Reading a Binder Interface on Bacterial Phospholipase D

How does a small helical protein hold a surface that is greasy in some places and charged in others? The site on our target, a bacterial phospholipase D, combines a hydrophobic N-terminal helix with a patch of nonpolar side chains bordered by arginines, lysines and glutamates. A binder has to cover the first kind of surface while satisfying the second.

Target: MKKYVLLTLTLIAGAVAANPVTAAGNVQAQTATEVKTGFSPGGTALNLVLDSIDHAQHEILVAAYSLTSRPVAGALRAAKKRGVSVVVVADRKANDNRYTEVNFLANNRVAVRINDNYEAMHDKFMVFDRRAVLTGSFNFSASADSRNAENVVLISGAPAVTEAYVNEFSRLWGEGKDVAPRY

Starting 65-residue minibinder: DDDDIDAFIESLVSSEEFKEFLKEIVDKEFLKNSSKEARDLFFKLLSHPKFASIYFDFRYEKQKQ

Predicted complex (target, then binder):
């Protein structure tokens, strides 16, 4: 086991050092910043959330207040089954009920923490593939889809925005406590 | 296998080599400058809850500095 640890770290380090001159010789066209919007009622907010999860290829970071939406939790589980990294930090009080999907996700090998350091950890954002940020008023809940007026924006191709949200996710995560599987 | 991968991840995160690896990754902006193969391997590892947990803890520790 330990020799595979060293081999794995050596292979990653070697891959980082691989021929950067060839990579630097191709100036990649910068993809324009794109912004999509969604709203409740009408389903376009939920659809934007689900569509963004479905298209994620590598990583989904979730900072949530209420995490009680079965469609959203199902999509996150499906992404996990595709091999996408899914990492979740959620508010304690908003998820201390029988409707929470926090334990379902932890039971499906999603990395989950509870952050209980605020009156409400009132965040409602996701980061996809270190490239896109989804944010707005939409709690990941049925009420946000069917009973509330909500807004969601998806901002893609804005590296400074993405980095800011990854840093904020890391802060919220670092303050949190792990949720272990409860089979 | 998932059990073999979990055992590997547990061995990895408990090692001193892993701590040095995290320092290199965060300090060198690994995701910007690595090959597709290195990124794919990193995200494969990141898909395991224990690895993700330690990675984001370490990232936050670096942010405080």
């Amino acid at each position: 086991m330990k020799k595979y640890v060293l081999l794995t770290l050596t292979l990653i380090a070697g891959a980082v050092a691989a021929n950067p001159v060839t990579a630097a010789g191709n100036v990649q066209a910068q993809t324009a910043t794109e912004v999509k919007t969604g709203f409740s009622p009408g389903g376009t907010a939920l659809n934007l959330v689900l569509d963004s999860i479905d298209h994620a290829q590598h990583e989904i970071l979730v900072a949530a207040y209420s995490l009680t939406s079965r469609p959203v939790a199902g999509a996150l589980r499906a992404a996990k089954k595709r091999g996408v990294s899914v990492v979740v930090v959620a508010d304690r009080k908003a998820n201390d009920n029988r409707y929470t999907e926090v334990n379902f996700l932890a039971n499906n090998r999603v990395a989950v923490r509870i952050n209980d350091n605020y009156e409400a950890m009132h965040d409602k954002f996701m980061v996809f593939d270190r490239r896109a940020v989804l944010t707005g008023s939409f709690n990941f809940s049925a009420s946000a889809d069917s009973r509330n007026a909500e807004n969601v924006v998806l901002i893609s191709g804005a590296p400074a925005v993405t980095e800011a949200y990854v840093n904020e996710f890391s802060r919220l995560w670092g303050e949190g406590k792990d949720v272990a599987p409860r089979y | 296998d998932d059990d073999d991968i979990d055992a590997f991840i547990e061995s990895l995160v408990s090692s001193e080599e892993f701590k040095e690896f995290l320092k290199e990754i965060v300090d060198k902006e690994f995701l910007k400058n690595s090959s597709k193969e290195a990124r794919d391997l990193f995200f494969k590892l990141l898909s395991h809850p224990k690895f993700a947990s330690i990675y984001f803890d370490f990232r936050y520790e670096k942010q405080k500095q």

All structures and binding changes here come from computer prediction, and none is measured. Each round alters the parent, the best design so far, and is compared with it. Changes always name binder residues.

Round 1 is A7M/L45E. Binder A7 grazes target M1, and binder L45 has no steady partner. What happens when two such peripheral residues change?

Prediction: Computed binding goes down sharply, and the binder has no reliable placement. A charge near the target's hydrophobic helix may be costly, but the larger methionine could also be responsible.

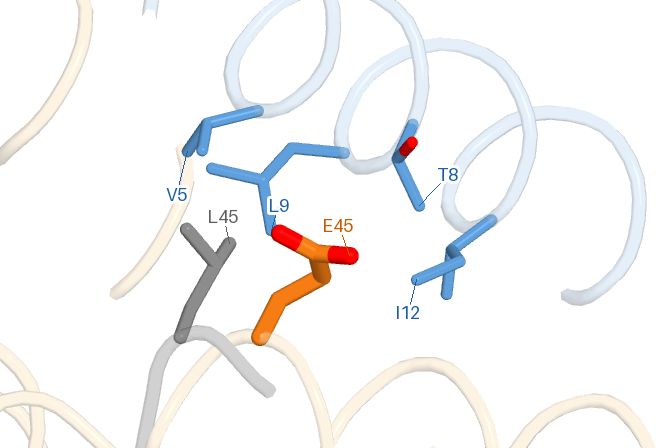
L45E near target V5, T8, L9 and I12, with the old side chain gray, the new one orange and target residues blue. Dashes in these pictures mark polar contacts in a single prediction; the text follows the consensus of the predictions, so the two can differ.

Round 2 is A7G/L46Q. Binder L46 rests against target E59 and S85, with a backbone hydrogen bond to S85, while A7 has only its light touch on M1. Does a polar side chain suit position 46?

Prediction: Computed binding holds about level, so the parent stays. G7 still grazes target M1, and Q46 keeps the backbone bond while adding hydrogen bonds to target E59 and S85. These plausibly compensate for the leucine's packing.

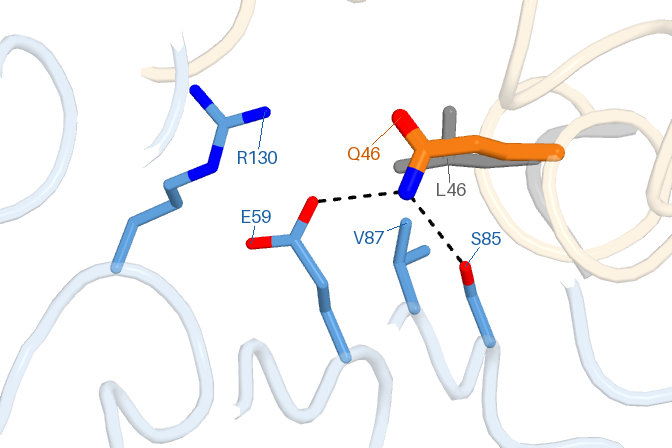
L46Q with target E59, S85, V87 and R130.

Round 3 is F56I. Binder F56 sits among target L61, V87, F169, S170 and W173. Can another hydrophobic residue do its job?

Prediction: Down goes computed binding, steeply, with no dependable pose. The shorter, branched isoleucine probably cannot fill the space that a flat ring occupies.

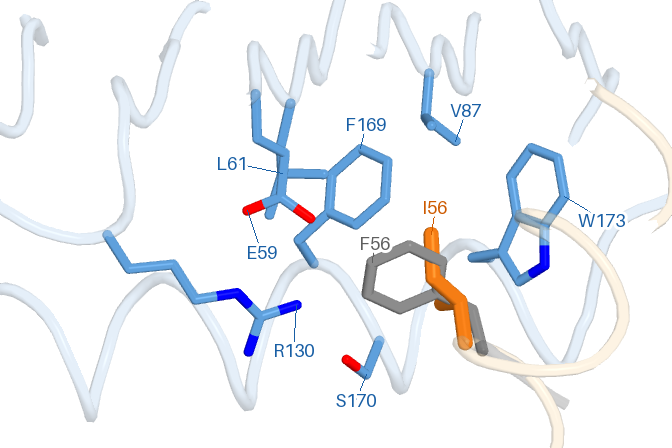
F56I among target E59, L61, V87, R130, F169, S170 and W173.

Round 4 is L46R, replacing the leucine that lies against target E59 and S85. How does a positive charge fare beside that glutamate?

Prediction: Computed binding goes far down, and the complex is left uncertain. Since neutral glutamine is tolerated, arginine's length or charge may be the trouble, particularly with target R130 nearby.

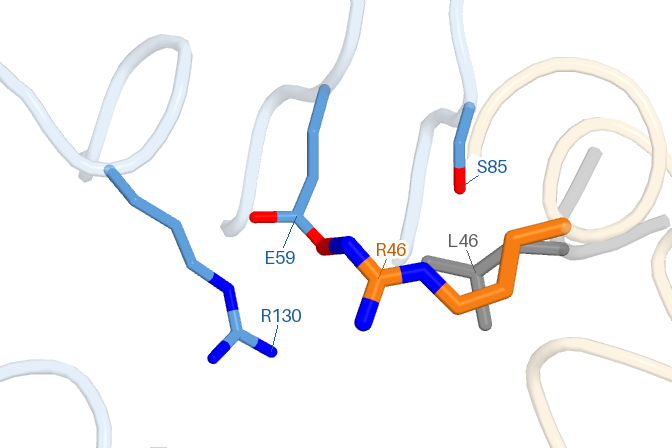
L46R beside target E59, S85 and R130.

Round 5 is Y55F. Binder Y55 only brushes target R130. What does removing its hydroxyl do?

Prediction: It sends computed binding sharply down, leaving no trustworthy pose. So faint a contact does not explain this, though the hydroxyl may have a polar role near the arginine.

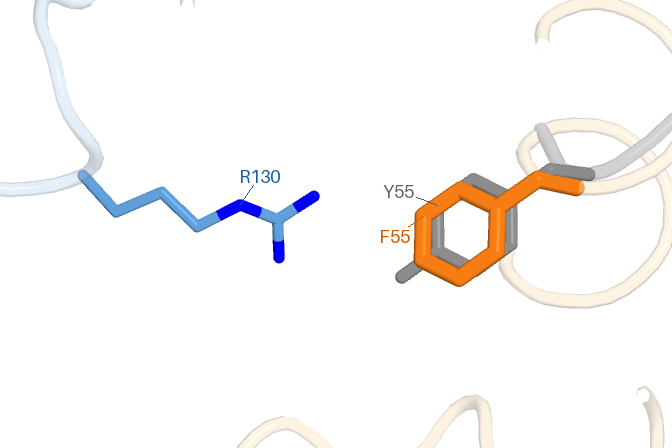
Y55F next to target R130.

Round 6 is L31Y/D57Y. Binder L31 leans on target R130, and binder D57 forms a salt bridge with target R113. Can tyrosines serve against these arginines?

Prediction: Computed binding goes down heavily, and no clear arrangement emerges. Tyrosine cannot form the salt bridge, which is a likely cost, but extra bulk at 31 may contribute.

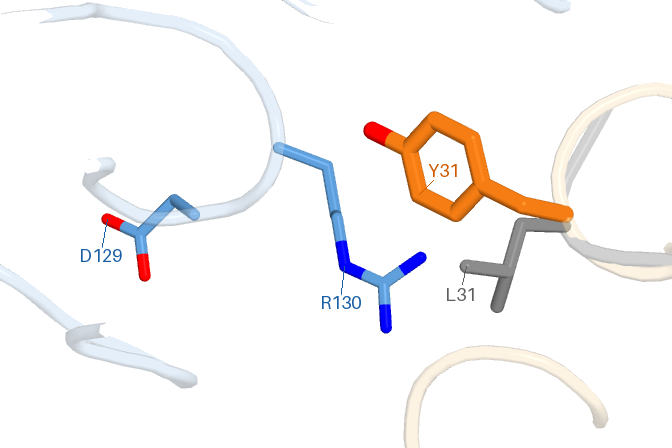
L31Y near target D129 and R130.

Round 7 is F21M/S53E. Binder F21 covers target L9 and I12. Binder S53 hydrogen-bonds to target R113 and has a backbone bond with W173. What follows from a flexible chain at one position and an acid at the other?

Prediction: The pair takes computed binding a long way down, without a convincing pose. Glutamate may be too large for position 53, or methionine may cover the target helix poorly.

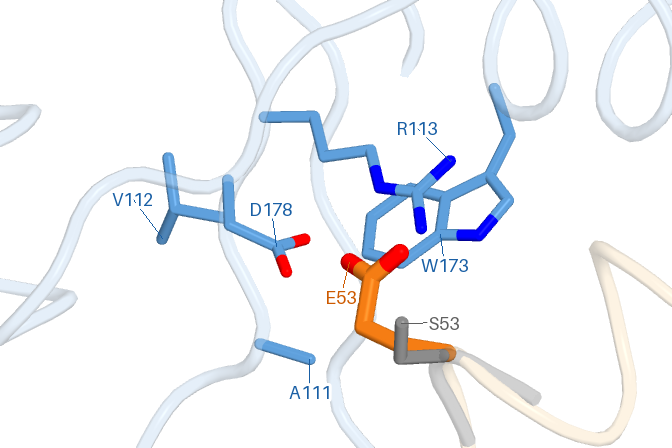
S53E, laid onto the parent's pose, with target A111, V112, R113, W173 and D178.

Round 8 is F21L/L46K. The old residues meet target L9 and I12, and target E59 and S85, respectively. How do leucine and lysine compare?

Prediction: Again computed binding goes sharply down and the placement is unresolved. Lysine echoes arginine in suggesting that position 46 dislikes long cations, although losing the ring at 21 clouds that reading.

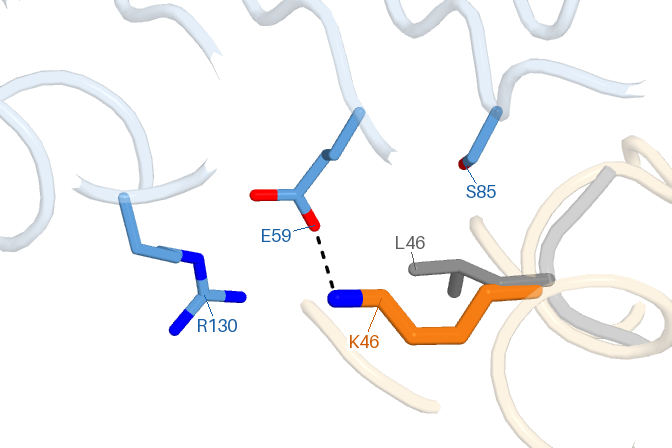
L46K beside target E59, S85 and R130.

Round 9 is D57E/Q63H. Binder D57 pairs with target R113, while binder Q63 lies against target N167 and hydrogen-bonds to its backbone. Is similar chemistry enough?

Prediction: Computed binding goes down by a wide margin, with no secure pose. The charge at 57 survives, so the reach of that acid or the bonding geometry at 63 may matter.

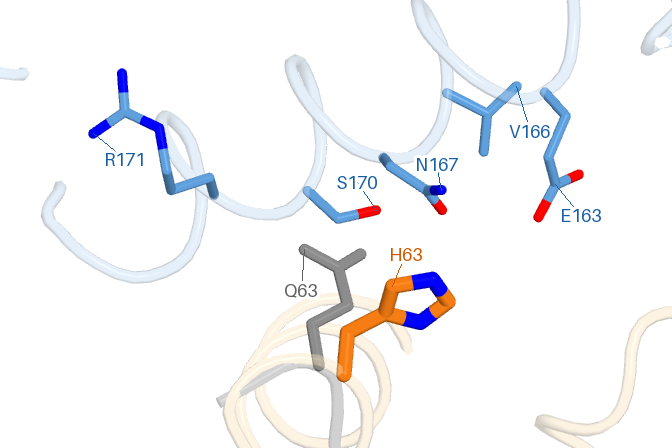
Q63H with target E163, V166, N167, S170 and R171.

Round 10 is Y55I, at the tyrosine that skims target R130. What does an aliphatic side chain do here?

Prediction: Computed binding goes down, less drastically than with phenylalanine, and the pose is again uncertain. Both replacements lack the hydroxyl, which supports a role for it, but the contacts do not explain their order.

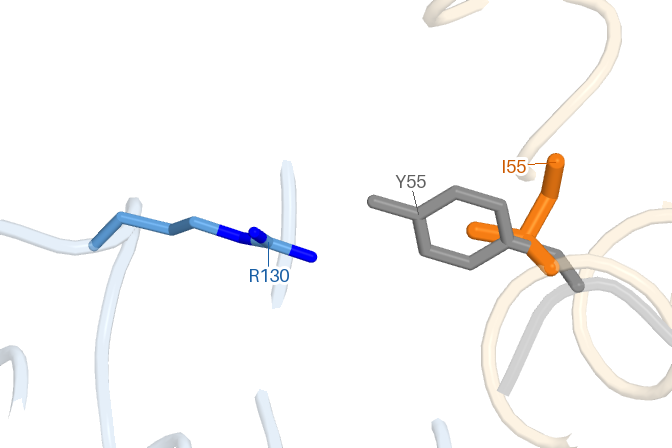
Y55I next to target R130.

Round 11 is E24S. Binder E24, in the second helix, makes no lasting contact with the target. Does it matter what sits there?

Prediction: Computed binding goes up greatly, and this variant becomes the parent. S24 itself just grazes target V16. Elsewhere, binder D2 and D3 engage target R109, while binder L46 loses its packing and S53 its backbone bond to target W173. The light new contact hardly explains the gain; perhaps removing a charge near the hydrophobic helix lets the binder settle differently.

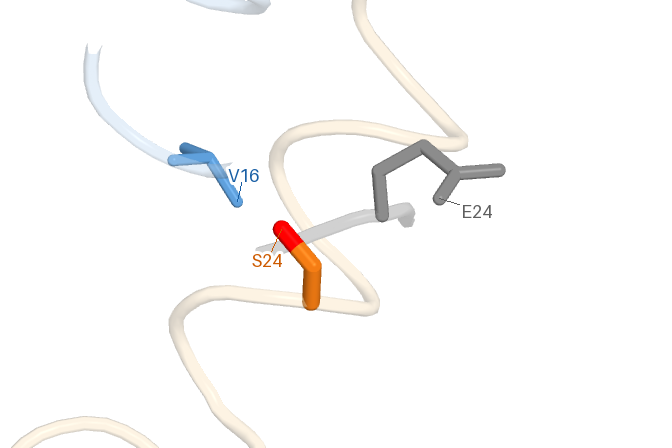
E24S near target V16.

Round 12 is F8Y/S53A. In the new parent, binder F8 touches target V5 and T8, and S53 hydrogen-bonds to target R113. What comes of adding one hydroxyl and removing another?

Prediction: Computed binding is essentially unchanged, and the parent is kept. Y8 meets target K2 and V5. A53 gives up R113 but nestles against target W173 and gains a backbone bond to it, while binder R59 loses its hydrogen bond to target S170. Gains and losses appear to balance.

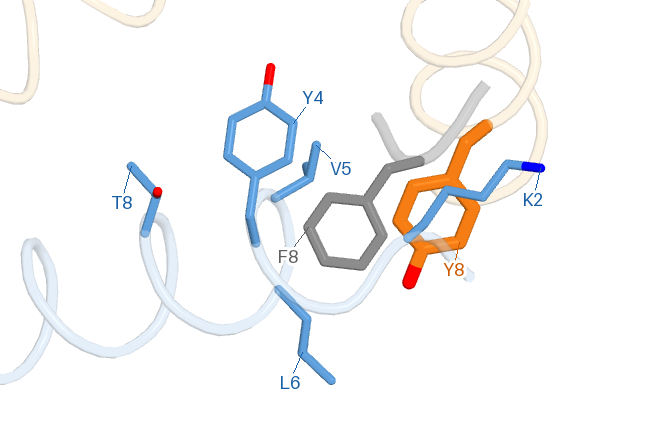
F8Y with target K2, Y4, V5, L6 and T8.

Round 13 is S53A alone. How much is the serine's bond to target R113 worth?

Prediction: Computed binding stays about where it was, and the change is not carried forward. A53 makes the same W173 contacts, and R59 again loses its bond to target S170. The pose shifts, bringing binder F21 and L45 onto target L11. The serine's hydroxyl seems replaceable.

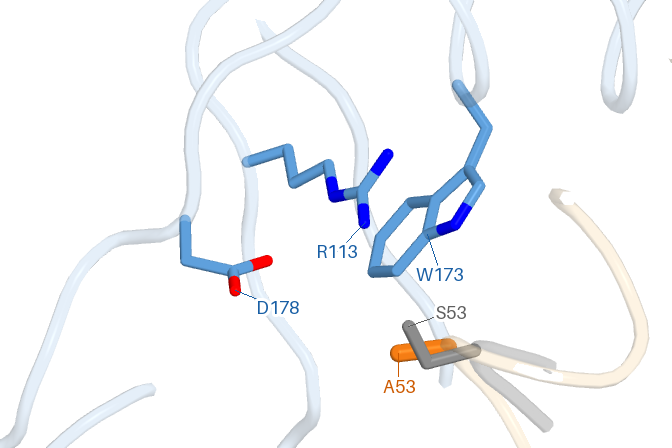
S53A with target R113, W173 and D178.

Round 14 is S15E/D27E. Neither binder residue has a steady target partner. What do two glutamates bring?

Prediction: Computed binding goes up, and both changes join the parent. E15 still has no regular contact, but E27 forms a salt bridge with target R130, plausibly through its extra reach. The pose shifts: binder D6 pairs with target K80, and binder E17 and A38 meet target L6 and I12. Binder D2 lets go of target R109, and F8 of target V5. Neither change is tried alone, so the credit cannot be assigned.

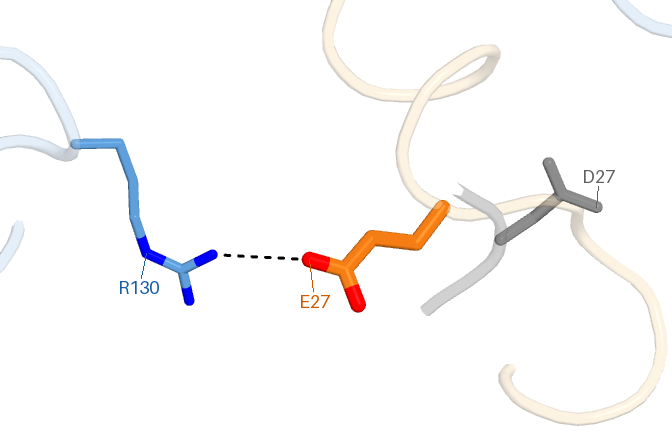
D27E and target R130, with the old binder laid onto the new pose.

Round 15 is S53N/Q63R. Binder S53 bonds to target R113, and Q63 touches target N167 and bonds to its backbone. How do larger polar residues fare?

Prediction: Computed binding goes down sharply, so the parent stands. R63 keeps both N167 contacts, while N53 trades the R113 bond for contact with target W173. Binder L41, R59 and Y60 lose packing against target V5, V166 and S170, respectively, despite small gains elsewhere. Crowding at 53 would fit the glutamate and alanine rounds, but R63's charge near target R171 is another candidate.

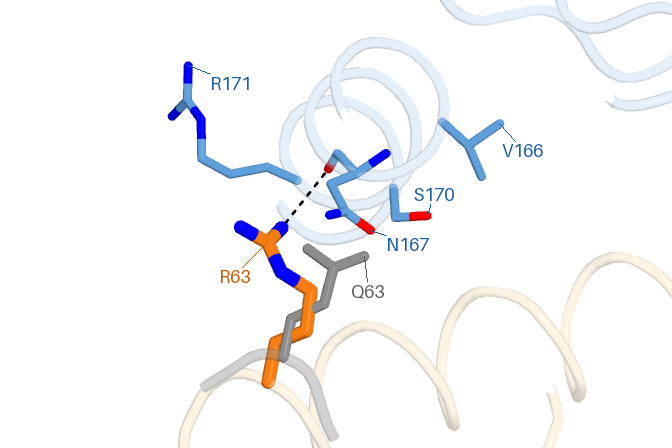
Q63R with target V166, N167, S170 and R171.

The best design overall carries S15E/E24S/D27E. Its computed binding is far above the start's, and its interface is confidently predicted.

Final design: DDDDIDAFIESLVSEEEFKEFLKSIVEKEFLKNSSKEARDLFFKLLSHPKFASIYFDFRYEKQKQ

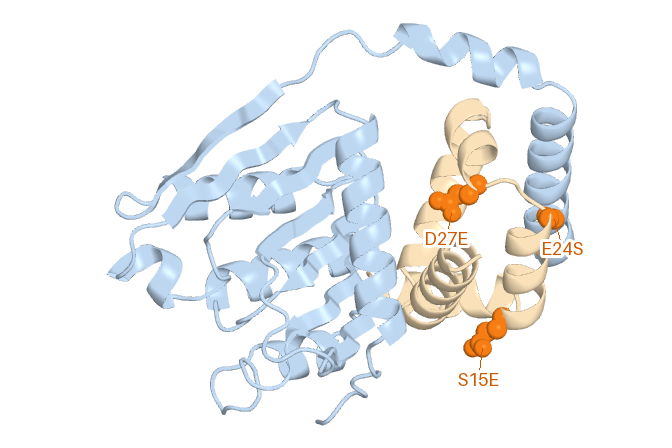
The final complex, with the target pale blue, the binder pale orange and side chains that differ from the start as orange spheres.

What does this target want? The predictions favor an aromatic ring at binder position 56, set among target L61, V87, F169 and W173, and tyrosine at 55, which hydrogen-bonds to target R130 in the final model. Acids meet the basic rim: binder D57 with target R113, E27 with R130, and D6 with K80 and R109. Binder L12, F21, F30 and L41 cover the target's hydrophobic helix, where serine at 24 is strongly preferred to glutamate.

The predictions also favor a small residue at binder position 53, leucine or glutamine at 46, and retaining F21, D57 and Q63, though much of this evidence comes from paired changes. They argue against a long positive side chain at 46, isoleucine at 56 and loss of the hydroxyl at 55.